# Reading a Nanobody Interface on a YfcL Family Protein

A phenylalanine projects from a helix of our target, the YfcL family protein from Ferrimonas, offering a nanobody an aromatic surface with acidic neighbors. Everything said here about structure and binding comes from computed predictions, not measurements.

Target: MLEQIEQQANQWMTEMVEQGSDDQVFASGYLQGHLALSLSTLEESGGELLSCLAQDMLVRLDEASSELAPEDLALVHNAWQQLLSRLQQH

Starting nanobody: QVQLQESGGGLVQPGGSLRLSCAASGFISGIILAYWVRQAPEKGLEWVSTINSDGSRIYYKDSVKGRFTVSRDNAKNTLYLQMNSLKPEDAAQYYCAAVALEDGTHYGYRGQGTQVTVSS

Here is the predicted structure of the unmutated complex.
Amino acid sequence: MLEQIEQQANQWMTEMVEQGSDDQVFASGYLQGHLALSLSTLEESGGELLSCLAQDMLVRLDEASSELAPEDLALVHNAWQQLLSRLQQH
Amino acid sequence: QVQLQESGGGLVQPGGSLRLSCAASGFISGIILAYWVRQAPEKGLEWVSTINSDGSRIYYKDSVKGRFTVSRDNAKNTLYLQMNSLKPEDAAQYYCAAVALEDGTHYGYRGQGTQVTVSS
Repeated sequence: MLEQIEQQANQWMTEMVEQGSDDQVFASGYLQGHLALSLSTLEESGGELLSCLAQDMLVRLDEASSELAPEDLALVHNAWQQLLSRLQQH
Repeated sequence: QVQLQESGGGLVQPGGSLRLSCAASGFISGIILAYWVRQAPEKGLEWVSTINSDGSRIYYKDSVKGRFTVSRDNAKNTLYLQMNSLKPEDAAQYYCAAVALEDGTHYGYRGQGTQVTVSS
């Protein structure tokens, strides 16, 4: 499960870097940074990985609302919805 | 392959300053995003700051705004974190991390960390 999530996220990120706008590159890269932190924490604690990841990412993105410009926050939210949908399809 | 090496940690009194460096080595075509994270004892990893490739987007965790400044020197492939007005709560192992492009593929990288200790 962890390896599969990392592989899907990396493939998605590669698509964003190759085909996306500067905004999509920023949003996907920012998201990946937080995703990596979340996965590192969850790997050590051991749990139901995808559902725990989804919950943890909601908290992290909520905290980002005070730390990002509103337009960048919207980009990151959209990027997360795309990635989460991809991860849920297996 | 890219490797990241953090340096500049140490022991400092409350209110003091440190400058952390993160040097990237190996073949890279570009770092598209870089960030600092930290881990205090019995805590998970905590995001501290993010900077994009040209520095046009820089963000900080609220608790460090106004005290920490992230910057990068693309000519040296080096990321910096200037930490001023340090508090005991800032004591942690600090890591730099990057999202970089290598051979048309992007990779995440993280260094070994450098310890920051704040004590009176």

That phenylalanine is target Phe26. Numbering runs sequentially along each chain, without an antibody scheme. Every mutation is in the binder and is made on the baseline, the best design so far.

## Variant 1

Q: We change Arg57 to Leu and His106 to Tyr. Arg57, in CDR2, forms salt bridges with target Asp23 and Asp72 and rests on Phe26; His106, in CDR3, touches target Asn10, Met13 and Gln32. True or false: predicted binding stays about equal?

A: False; it is predicted to be far worse. No reliable pose emerges. Losing the salt bridges is a plausible cause, though either mutation could contribute.

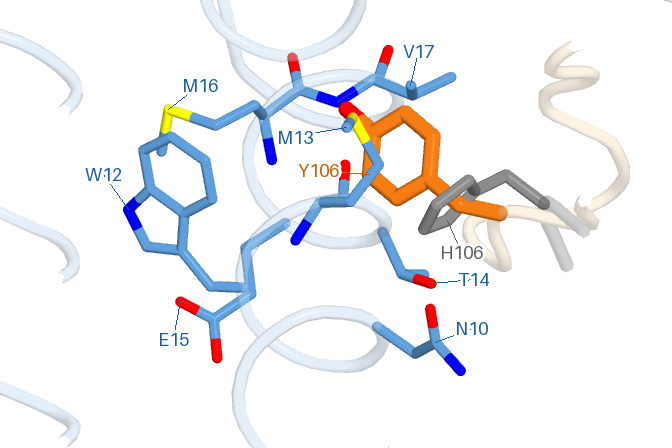
His106 to Tyr on the baseline pose near target Asn10, Met13 and Thr14, with the old side chain gray, the new orange and the target blue. In every panel, a dashed line is a polar contact in that particular model; some don't hold up in repeat predictions, and the text doesn't count them.

## Variant 2

Q: Arg57 to His alone replaces the partner of target Asp23 and Asp72. Your verdict: help, hindrance or neither?

A: A large predicted hindrance. The complex cannot be placed with confidence. Histidine, shorter and mostly neutral, probably cannot bridge both aspartates.

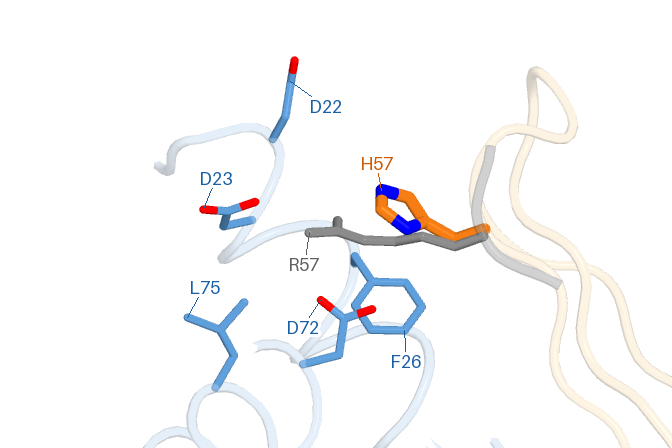
Arg57 to His on the baseline pose, near target Asp23, Phe26 and Asp72.

## Variant 3

Q: CDR2's Tyr59 touches target Phe26, Glu67 and Leu68 and hydrogen-bonds to Asp72. Does Tyr59 to Trp make a stronger binder?

A: No, a weaker one is predicted. Its pose is uncertain, but tryptophan lacks the hydroxyl and may be too bulky here.

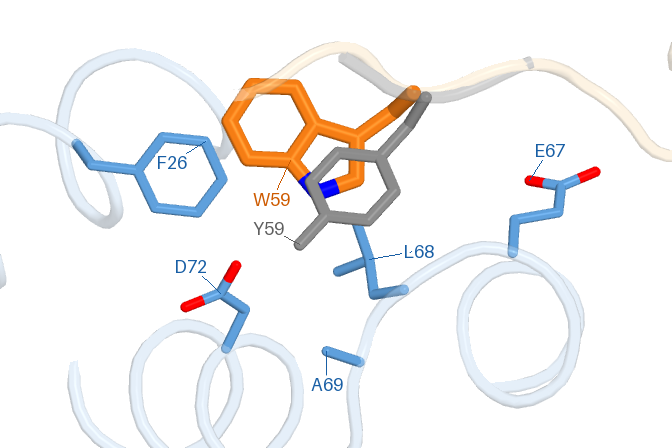
Tyr59 to Trp on the baseline pose, near target Phe26, Leu68 and Asp72.

## Variant 4

Q: His106 lies against target Asn10 and Met13 and hydrogen-bonds to Gln32. With His106 to Val, would the binder hold more firmly?

A: Yes, more firmly in the model, and this becomes the baseline. Val106 contacts target Met13, Thr14 and Val17, with a backbone hydrogen bond to Thr14. Binder Tyr59 gains target Ala69, while binder Ile32 loses target Val25. A compact nonpolar side chain seems to suit this largely hydrophobic patch.

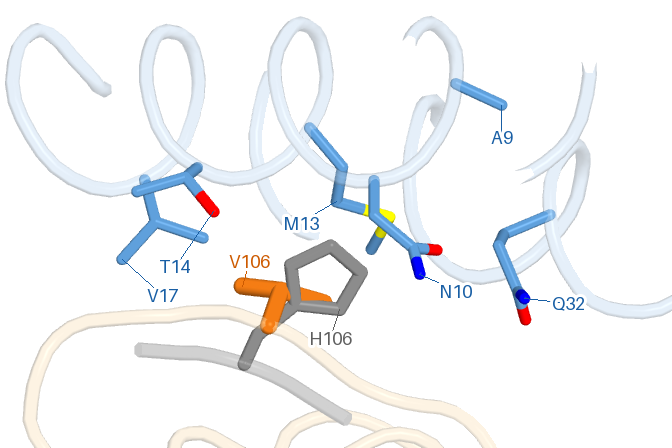
His106 to Val beside target Met13, Thr14 and Val17.

## Variant 5

Q: CDR1's Tyr35 lies over target Gly33. Any binding penalty from Tyr35 to Leu?

A: Yes, a heavy predicted penalty. No dependable pose results. Glycine leaves a flat spot on the helix, which a ring probably covers better than branched leucine.

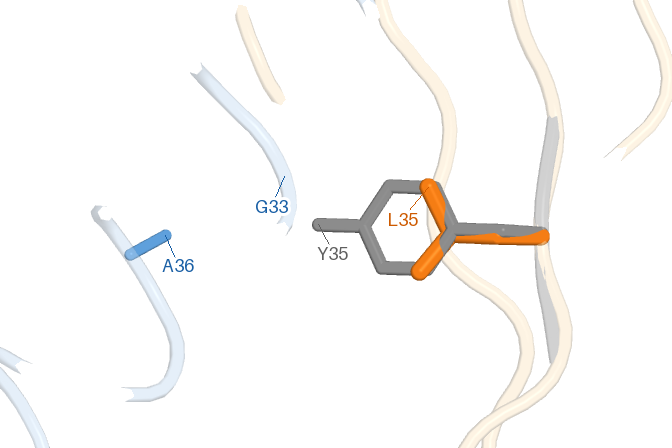
Tyr35 to Leu on the baseline pose, near target Gly33 and Ala36.

## Variant 6

Q: In CDR1, Ile32 touches target Met13 and Val17, and Leu33 touches target Phe26, Gly29 and Tyr30. True or false: Ile32 to Asp with Leu33 to Tyr leaves binding about equal?

A: False; computed binding is far worse. The pose is unresolved. A charge against nonpolar residues, a crowded ring, or both could be responsible.

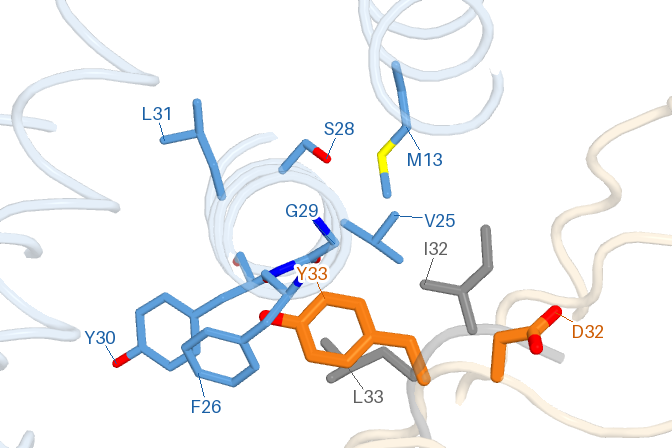
Ile32 to Asp and Leu33 to Tyr on the baseline pose, near target Met13, Phe26 and Gly29.

## Variant 7

Q: With Val106 in place, Arg57 still pairs with target Asp23 and Asp72. What is your verdict on Arg57 to His here?

A: A large predicted hindrance, again without a trustworthy pose. Val106 apparently cannot compensate for the missing arginine.

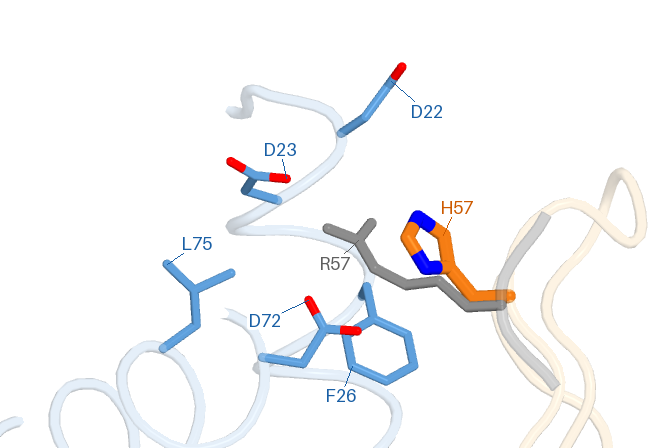
Arg57 to His on the baseline pose, beside target Asp23 and Asp72.

## Variant 8

Q: CDR2's Asn52 grazes target Phe26, and CDR3's Gly108 grazes target Gln32. Does Asn52 to Glu with Gly108 to Gln bind more strongly?

A: No, far more weakly by prediction. No clear pose forms, and the slight original contacts do not explain the loss.

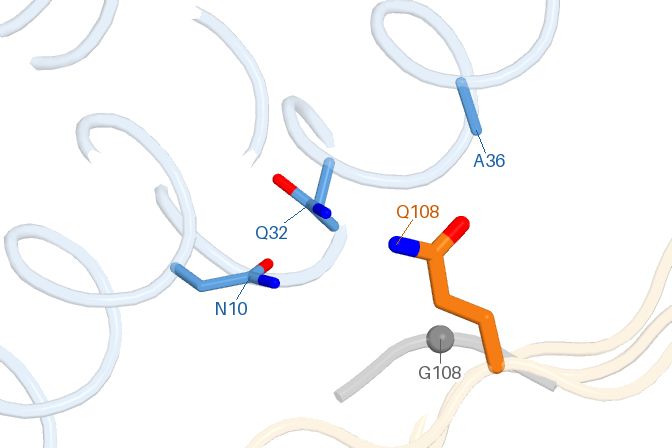
Gly108 to Gln near target Asn10, Gln32 and Ala36.

## Variant 9

Q: Arg57 to Lys puts a different positive side chain between target Asp23 and Asp72. Would the binder hold more firmly?

A: No, far less firmly in the model, and its placement is uncertain. Charge alone seems insufficient; arginine's flat guanidinium group may be needed to engage both aspartates beside Phe26.

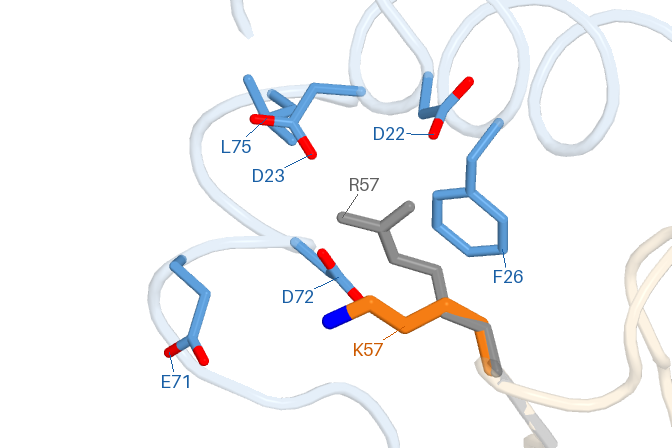
Arg57 to Lys on the baseline pose, near target Asp23, Phe26 and Asp72.

## Variant 10

Q: Arg57 bridges the target aspartates, and Val106 meets target Met13, Thr14 and Val17. Any penalty from Arg57 to His with Val106 to Ile?

A: Yes, a large predicted penalty, with no settled pose. His57 alone fares similarly, so we learn little about isoleucine.

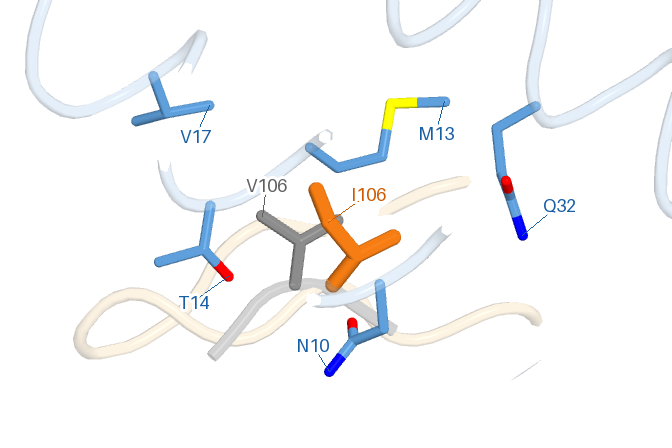
Val106 to Ile near target Met13, Thr14 and Val17.

## Variant 11

Q: Leu33 and Tyr35 together cover target Phe26, Gly29, Tyr30 and Gly33. True or false: Leu33 to Tyr with Tyr35 to Asn binds about as well as the baseline?

A: False; predicted binding is far worse. No new contacts can be trusted. Either mutation might spoil the close fit over the two glycines.

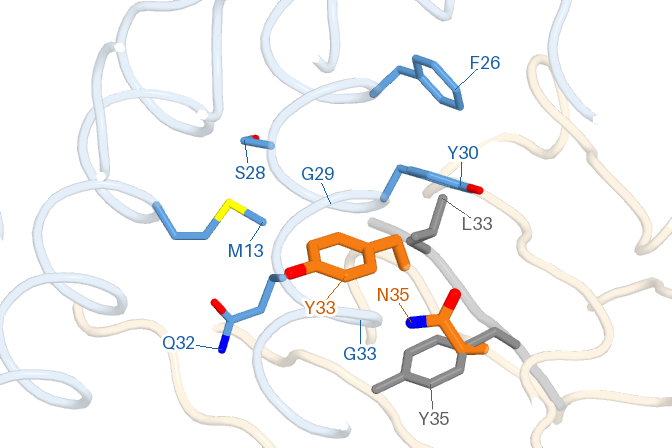
Leu33 to Tyr and Tyr35 to Asn near target Gly29, Tyr30 and Gly33.

## Variant 12

Q: Ile32 contacts target Met13 and Val17, while Gly108 brushes target Gln32. Is Ile32 to Val with Gly108 to Ser a help, a hindrance or neither?

A: Neither, really, by prediction, so the baseline stays. Val32 keeps only target Val17, and Ser108 hydrogen-bonds to target Gln32. The loss and gain may cancel, or both may be minor.

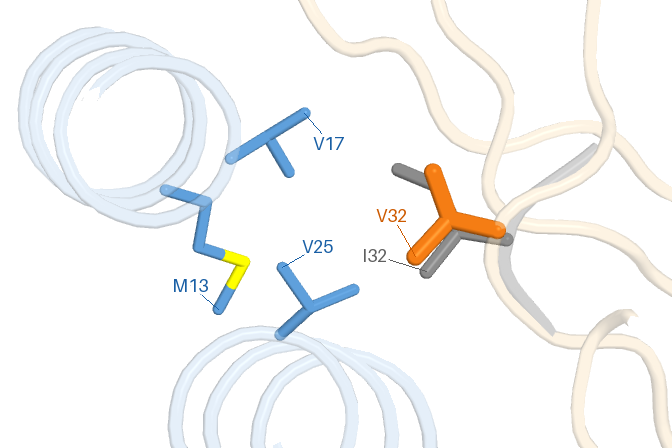
Ile32 to Val near target Met13, Val17 and Val25.

## Variant 13

Q: Arg57 to Asn puts an amide at the position contacting target Asp23, Phe26 and Asp72. Is this a stronger binder?

A: No, it is predicted to be far weaker. It has no convincing pose, probably because asparagine offers neither arginine's reach nor its charge.

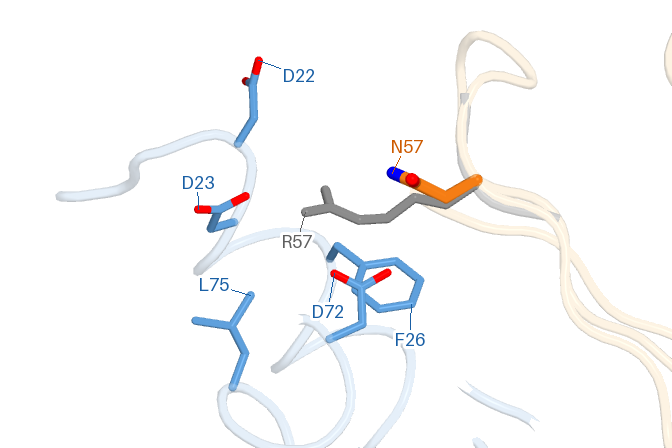
Arg57 to Asn on the baseline pose, near target Asp23, Phe26 and Asp72.

## Variant 14

Q: CDR1's Ala34 makes no consistent target contact, and Gly108 skims target Gln32. With Ala34 to Met and Gly108 to Leu, would the grip be firmer?

A: Yes, the modelled grip is firmer, and both mutations join the baseline. Leu108 rests against target Gln32, while Met34 still lacks a regular partner. Binder Asp62, Lys65 and Leu101 gain contacts with target Glu67, Ser66 and Val17, respectively; binder Leu33 loses target Tyr30. Leucine's added surface may help, as might methionine acting within the nanobody, but we cannot separate them.

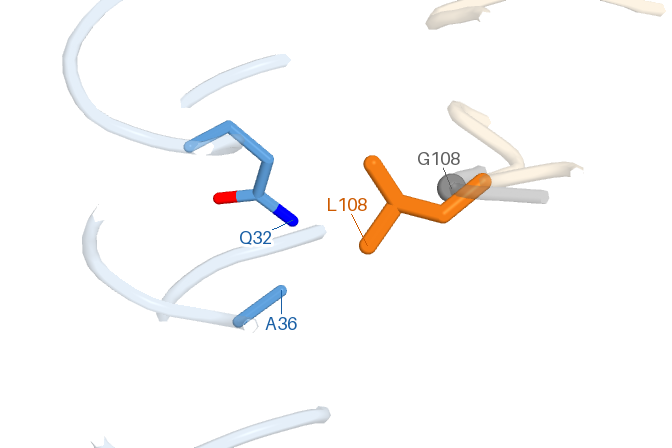
Gly108 to Leu beside target Gln32 and Ala36.

## Variant 15

Q: Arg57 pairs with target Asp23 and Asp72, and Leu108 leans on target Gln32. Any penalty from Arg57 to His with Leu108 to Ser?

A: Yes, a large computed penalty. His57 touches target Phe26 and hydrogen-bonds to Asp72, but both salt bridges vanish. Ser108 hydrogen-bonds to target Gln32. Given the single mutations at position 57, histidine is the likelier cause.

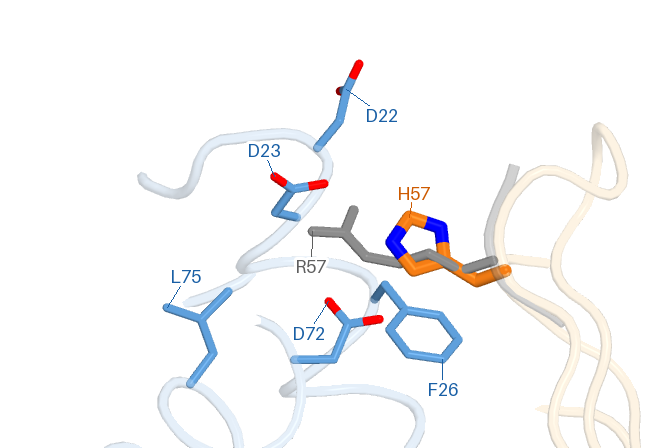
Arg57 to His beside target Asp23, Phe26 and Asp72.

## Variant 16

Q: In CDR3, Val99 touches target Met13, and Leu101 touches target Val17. True or false: Val99 to Gln with Leu101 to Tyr leaves binding about equal?

A: False; predicted binding is better, and both mutations carry forward. Gln99 hydrogen-bonds to target Gln32 and the backbone of Gly29. Tyr101 keeps target Val17 and adds packing and a hydrogen bond with Glu18. Binder Leu108 loses its contact with target Gln32. The new polar contacts probably outweigh that loss, though neither mutation is tested alone.

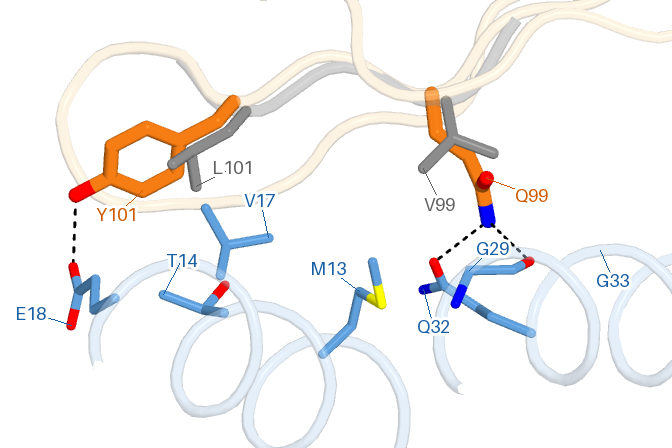
Val99 to Gln and Leu101 to Tyr near target Val17, Glu18, Gly29 and Gln32.

## Variant 17

Q: Gln99 hydrogen-bonds to target Gly29 and Gln32, while CDR3's Thr105 just reaches target Thr14. Your verdict on Gln99 to Tyr with Thr105 to Tyr?

A: A predicted hindrance. Tyr99 contacts target Met13 and Gln32, hydrogen-bonding to the latter's backbone, but gives up Gly29. Tyr105 still only grazes target Thr14. Losing glutamine's two hydrogen bonds may explain the result, although Tyr105 could contribute.

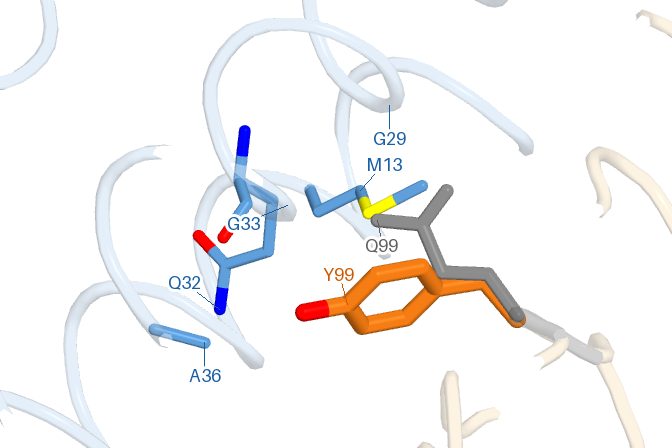
Gln99 to Tyr near target Met13, Gly29 and Gln32.

## What this target wants

The best design is variant 16, predicted to bind far better than the start, with a confidently modelled interface. It carries Ala34 to Met, Val99 to Gln, Leu101 to Tyr, His106 to Val and Gly108 to Leu.

Final nanobody: QVQLQESGGGLVQPGGSLRLSCAASGFISGIILMYWVRQAPEKGLEWVSTINSDGSRIYYKDSVKGRFTVSRDNAKNTLYLQMNSLKPEDAAQYYCAAQAYEDGTVYLYRGQGTQVTVSS

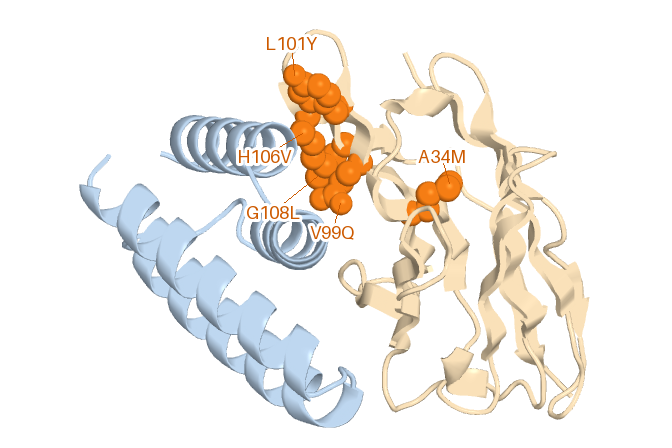
The final complex, with the target pale blue, the binder pale orange and side chains that differ from the start as orange spheres.

In CDR2, the predictions favor Arg57 bridging target Asp23 and Asp72, with Tyr59 alongside it on target Phe26. In CDR1, they favor a nonpolar residue at 32, with Leu33 and Tyr35 covering the target's helical glycines. Framework Val37 and Leu45 meet target Leu37, and framework Trp47 meets target Tyr30 and His34, though no variant tests these positions.

In CDR3, they favor compact Val106 against target Met13 and Thr14, and the hydrogen-bonding pair Gln99 and Tyr101 facing target Gly29, Gln32 and Glu18. Binder Met34 and Leu108 are also favored as a pair.

The predictions argue against tryptophan at binder position 59, leucine at 35, the combinations that put tyrosine at 33, and Glu52 with Gln108. Most consistently, they argue against replacing Arg57, even with lysine.